The target is a ZP domain-containing protein.

Target sequence: MAAIISHGLSDCAHLKIVSVISSFDCDGNIMPLYVRIGGESLKIYNAYQADSTFNLLHFKCEIMDYDRVKPIKLTYHINDHRWSMPLQ

Starting minibinder: MSRRRRIIIVRVRPGEYDFYFQLTALEEEFEEMADELLEMLEDLDAAKEVVRRALEEVRERRSEAEEAEVEVEEQ

All structures and outcomes here are computed predictions, not experimental measurements.

## Round 1: L23K

Binder L23, in the second strand, becomes lysine. The starting design has no reliable placement on the target, so the leucine has no contacts to describe. The predicted effect on binding is unfavorable, and the starting design stays. The variant cannot be placed reliably either, which leaves the loss unexplained.

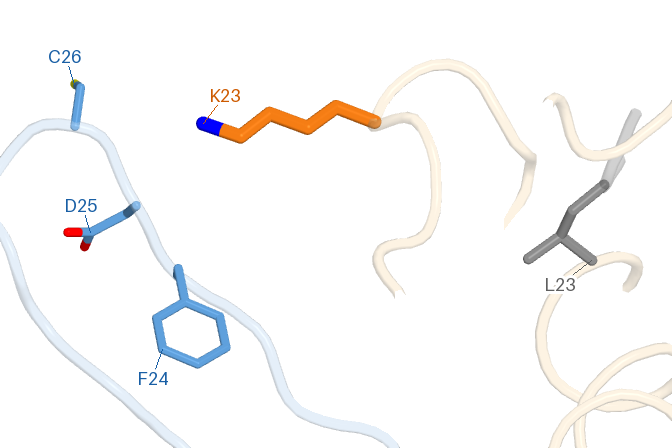
L23K near target F24, D25 and C26, with the old binder overlaid on the new pose (old side chain gray, new orange, target residues blue). Only one of the repeated predictions is pictured each time, with dashes for its possible hydrogen bonds; a bond that most other predictions lack is treated as absent in the text.

## Round 2: E32Q

This replacement removes the charge from binder E32, a first-helix residue with no assignable contacts. Put simply, the binder is expected to stick about as before, so E32Q is not kept. How the two proteins meet remains uncertain.

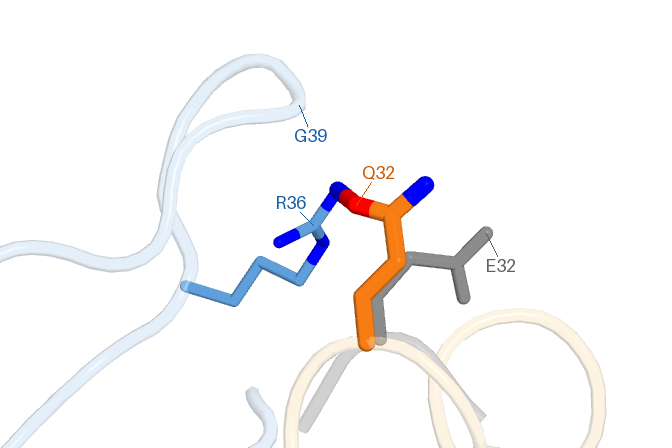
E32Q with target R36 and G39.

## Round 3: Q22E

Binder Q22, in the second strand and likewise without known partners, trades its amide for a carboxylate. The variant shows greatly improved predicted binding and becomes the best design so far.

A well-defined pose appears, with E22 making a backbone hydrogen bond to target S22 and resting against target F24. Glutamine could make the same backbone bond, so the charge may favor this strand pairing indirectly, although no salt bridge appears at E22.

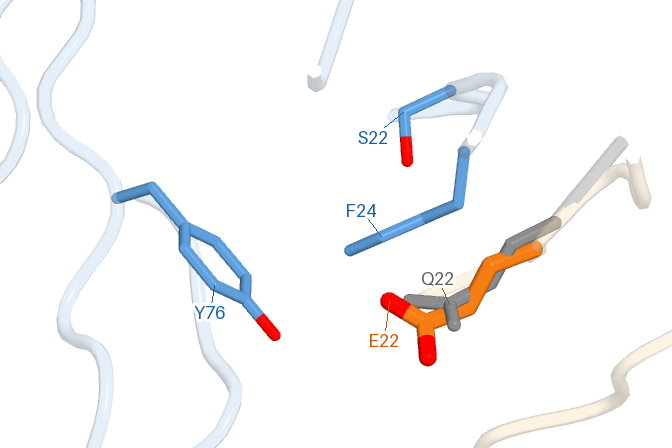
Q22E with target S22, F24 and Y76.

## Round 4: E36V

Binder E36, in the first helix, lies against target I21 and Y34 and hydrogen-bonds to the tyrosine. With valine there, affinity is estimated to be higher than that of the best design so far, and E36V is carried forward.

V36 keeps both neighbors without the hydrogen bond. A compact nonpolar side chain probably suits this hydrophobic patch better than a carboxylate, which is costly to pull out of water.

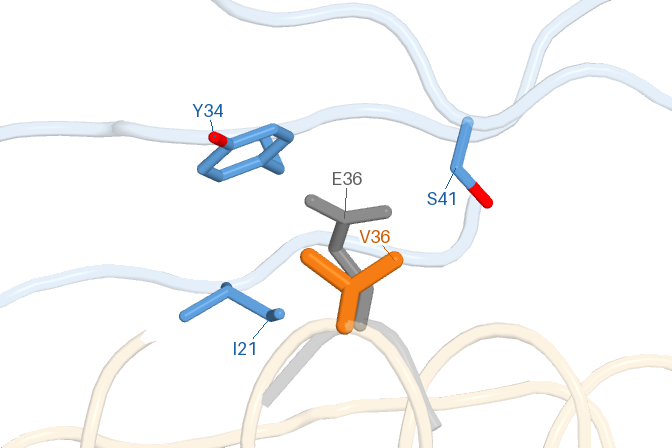
E36V with target I21, Y34 and S41.

## Round 5: Y17R

Binder Y17, a loop residue with no lasting target contact, becomes arginine. With Y17R, predicted affinity rises, and it joins Q22E and E36V in the best design so far. R17 has no consistent partner either, so direct contacts do not explain the gain.

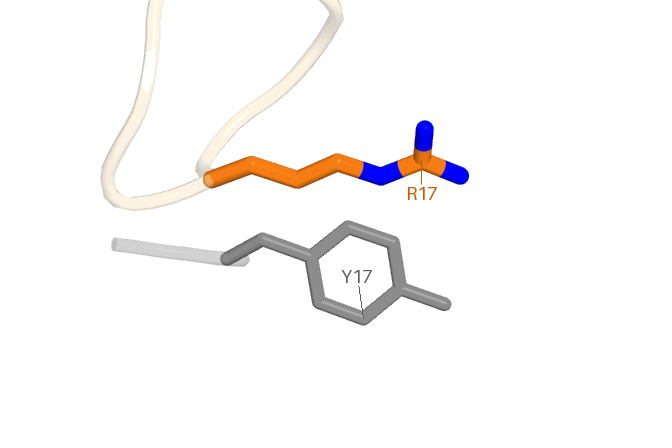
Y17R, with no target residue near enough to draw.

## Round 6: T24S

Binder T24, in the second strand, pairs its backbone with target V20 and leans on target W83. Serine removes one methyl group. The modelled interaction suffers, so threonine stays.

S24 keeps the V20 bond and gains one to the backbone of target H81, but loses W83. The binder shifts, its R5 reaching target D80, H81 and R82 while its I7 leaves R82. The methyl probably provides packing that extra hydrogen bonds cannot replace.

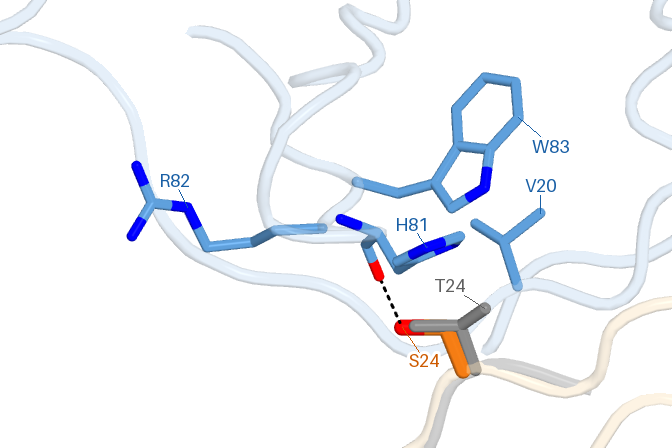
T24S with target V20, H81, R82 and W83.

## Round 7: E28R

This replacement reverses the charge of binder E28, which sits in the first helix without a persistent target partner. The computed effect on binding is unfavorable, and E28 stays. R28 finds no partner either, so any cause is presumably indirect.

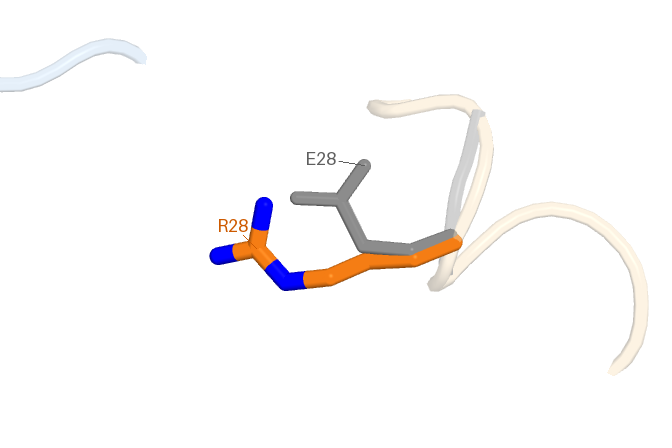
E28R, with no target residue within drawing range.

## Round 8: E29K

Binder E29, also in the first helix, hydrogen-bonds to target S19 and sits against S19 and target R36. Swapping in lysine is predicted to make the binder stick far less tightly, and the replacement is dropped.

K29 loses S19 and puts a positive charge beside R36, and the pose moves. Repulsion and the missing hydrogen bond are the likely causes.

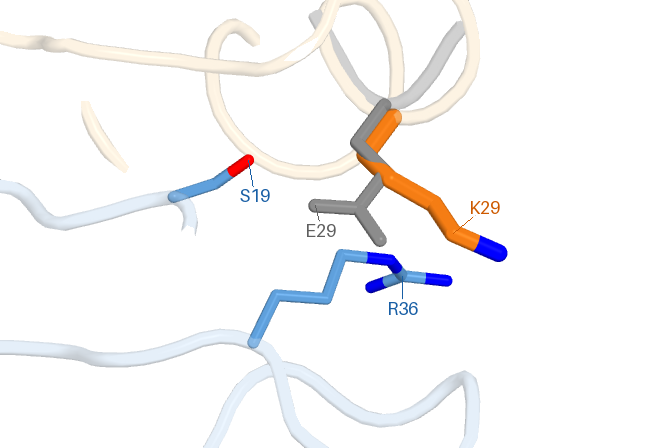
E29K with target S19 and R36.

## Round 9: E32P

Binder E32, now resting against target R36, becomes proline. The variant shows essentially unchanged predicted binding and is not adopted. P32 still touches R36. Proline often disrupts helices, but this result, together with E32Q, suggests a tolerant position whose charge matters little.

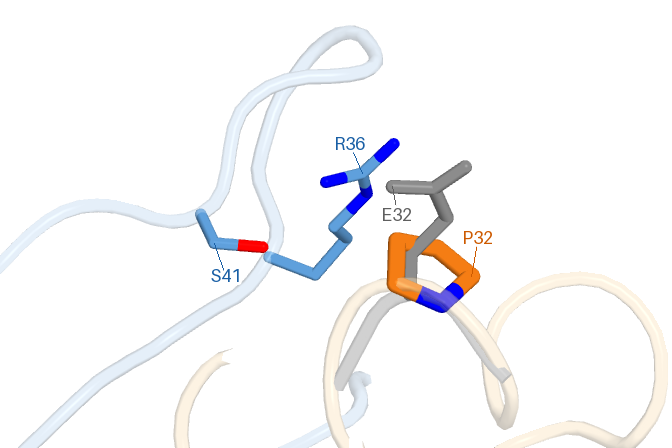
E32P with target R36 and S41.

## Round 10: F21Y

Binder F21, in the second strand, contacts target S23 and L33, and tyrosine adds a hydroxyl to its ring. Estimated affinity is close to that of the best design so far, which keeps F21.

Y21 holds both contacts, although binder E29 no longer packs against target S19. The shared ring probably does the work.

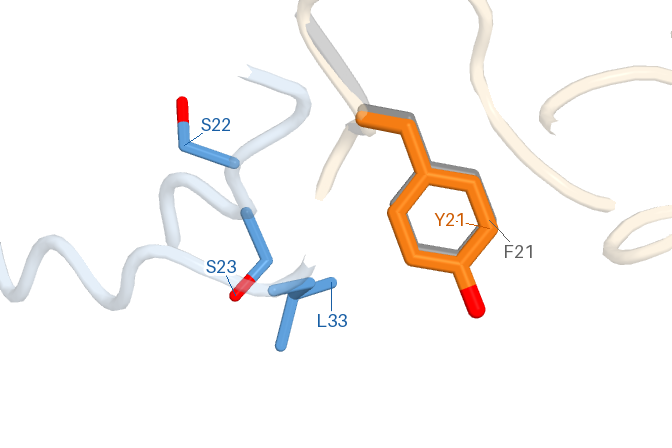
F21Y with target S22, S23 and L33.

## Round 11: R5M

Binder R5, in a loop, forms a salt bridge with target D11. With uncharged methionine in its place, predicted affinity falls sharply, so arginine stays.

M5 settles against target I17 and R82 in an altered pose. Binder M40 gains target L33, but binder I7, D18 and T24 lose target R82, C26 and W83, respectively. The salt bridge may help position the whole binder.

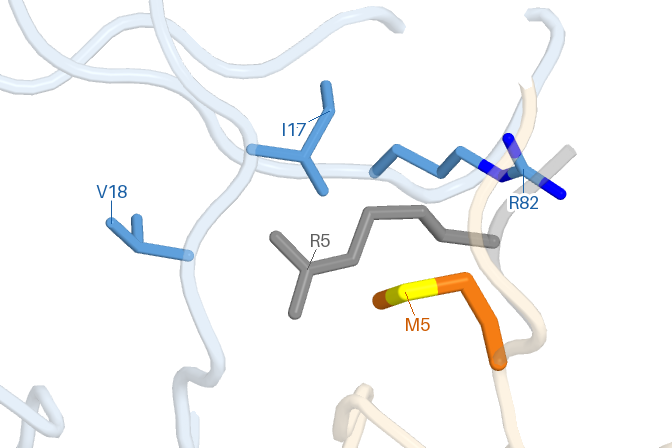
R5M with target I17, V18 and R82, the old binder overlaid on the new pose.

## Round 12: I9M

Binder I9, in the first strand, shares a backbone hydrogen bond with target I4 and here becomes methionine. The modelled interaction suffers badly, and I9 is retained.

M9 has no stable target contact. The binder moves, gaining hydrogen bonds through its R5 and E22 but losing packing against target F24, R82 and W83. Beta-branched isoleucine favors strand geometry, so it plausibly holds the backbone ready for pairing.

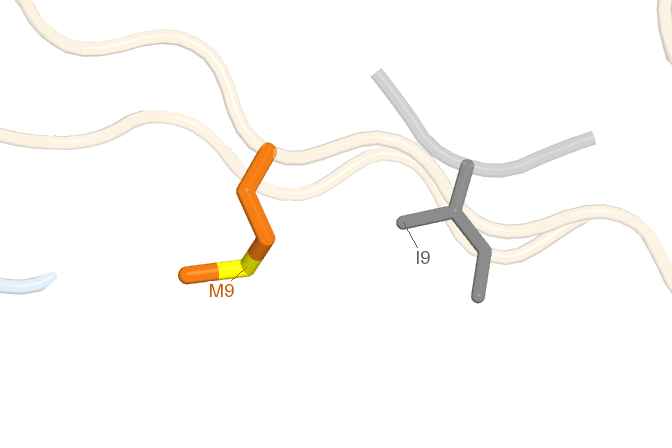
I9M, the old binder overlaid on the new pose, with no target residue close enough to show.

## Round 13: E22W

Binder E22, paired with target S22 and touching target F24, becomes tryptophan. The predicted effect on binding is strongly unfavorable, so glutamate stays.

W22 preserves both contacts, but the pose changes. Binder T24 and L26 lose target W83 and I17, binder R5 approaches the like-charged target R82, and binder M40 picks up target L33. The ring's bulk, the lost charge or both may unsettle the fit.

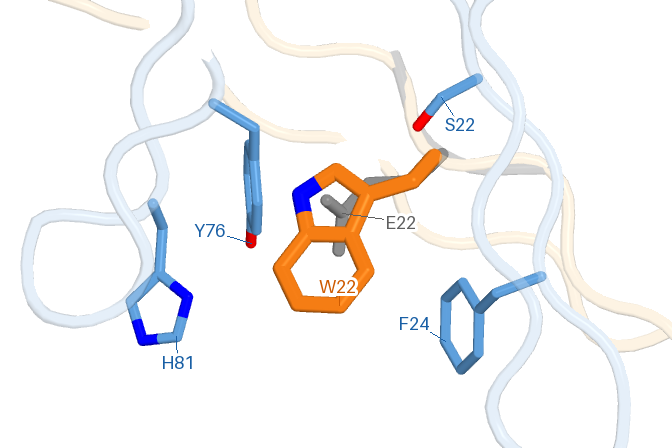
E22W with target S22, F24, Y76 and H81.

## Round 14: L23Y

Binder L23, which now lies against target I21, becomes tyrosine. This is expected to make the binder stick much less tightly, and leucine stays.

Y23 still touches I21, while binder I8 and E57 gain target I4 and binder I9 gains target H81. These contacts do not explain the drop, though a larger, more polar side chain may fit poorly beside I21.

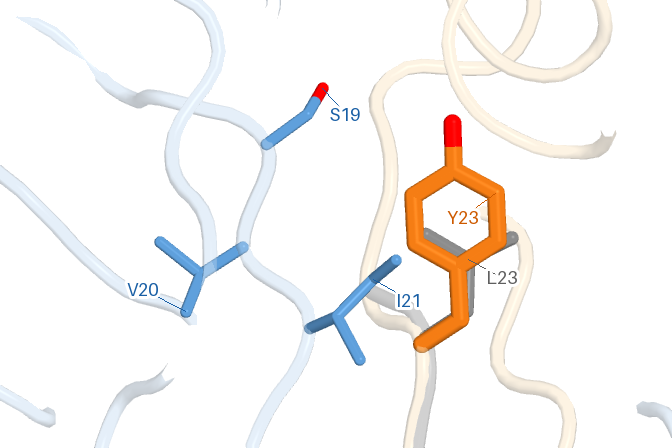
L23Y with target S19, V20 and I21.

## Round 15: R11F

Binder R11, in the first strand with no regular target contact, becomes phenylalanine. The variant shows greatly reduced predicted binding and is set aside.

F11 also lacks a partner, yet the binder repositions and loses packing against target I17, R82 and W83. A hydrogen bond from binder E22 to target Y76 and a salt bridge from binder E32 to target R36 apparently cannot compensate. Why the pose moves is unclear.

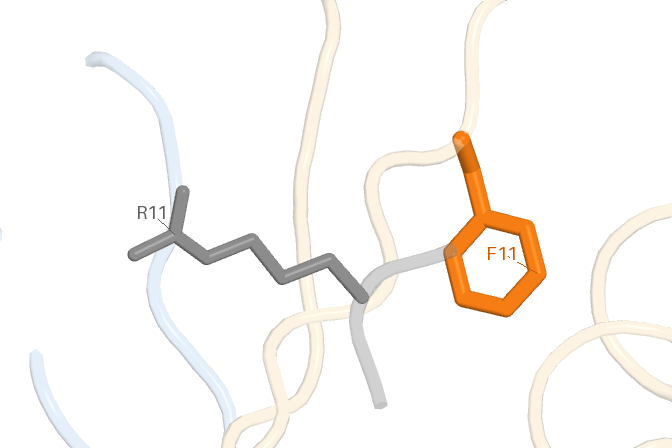
R11F, the old binder overlaid on the new pose, with no target residue near enough to draw.

## Round 16: E22F

Phenylalanine replaces binder E22, the partner of target S22 and F24. Estimated affinity is far lower than that of the best design so far, so E22 remains.

F22 keeps both local contacts, but the binder shifts. Its I7 and T24 lose target R82 and W83, despite new contacts from its R5 and F19. Since glutamine and both aromatics fare much worse than glutamate, the negative charge probably matters beyond size alone.

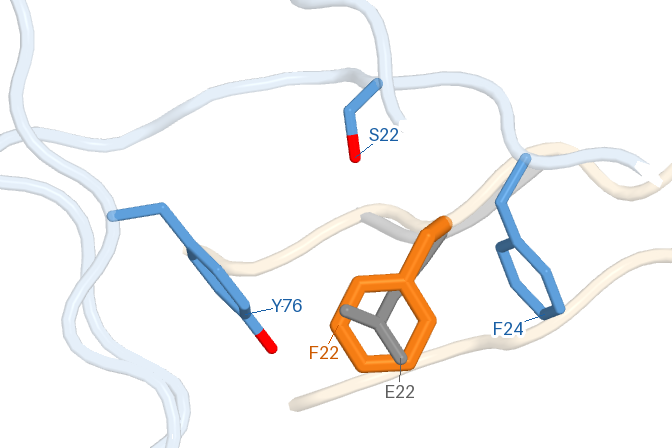
E22F with target S22, F24 and Y76.

## What the predictions favor

The best design overall carries Q22E, E36V and Y17R. It has a confidently modelled interface and is predicted to bind far better than the start.

Final sequence: MSRRRRIIIVRVRPGERDFYFELTALEEEFEEMADVLLEMLEDLDAAKEVVRRALEEVRERRSEAEEAEVEVEEQ

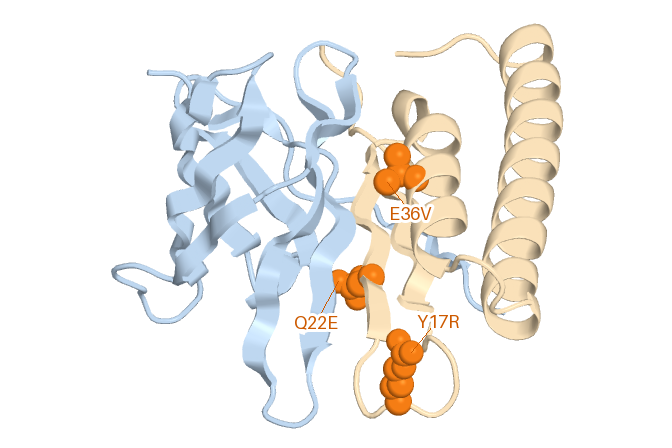
The final complex, with the target pale blue, the binder pale orange and side chains that differ from the start as orange spheres.

The predictions favor a binder that pairs backbones with two stretches of the target: binder I7 and I9 with target S6 and I4, and binder D18, Y20, E22 and T24 with target C26, F24, S22 and V20. Side chains still matter along these binder strands, with glutamate preferred at 22, leucine at 23, and beta-branched residues at 9 and 24. Either phenylalanine or tyrosine serves at 21.

The target patch around I21 and Y34 favors nonpolar partners, supplied by binder M33, V36, L37 and M40. Charges are best matched, with binder R5 opposite target D11 and binder E29 beside target S19 and R36. Binder R11, R17 and E28 are also preferred to the alternatives tried, despite lacking stable contacts.

In the binder, the predictions argue against aromatics at 22, lysine or tyrosine at 23, a positive charge at 29 and losing the salt bridge at 5. They also disfavor shifts that give up packing against target W83, even when new contacts form elsewhere.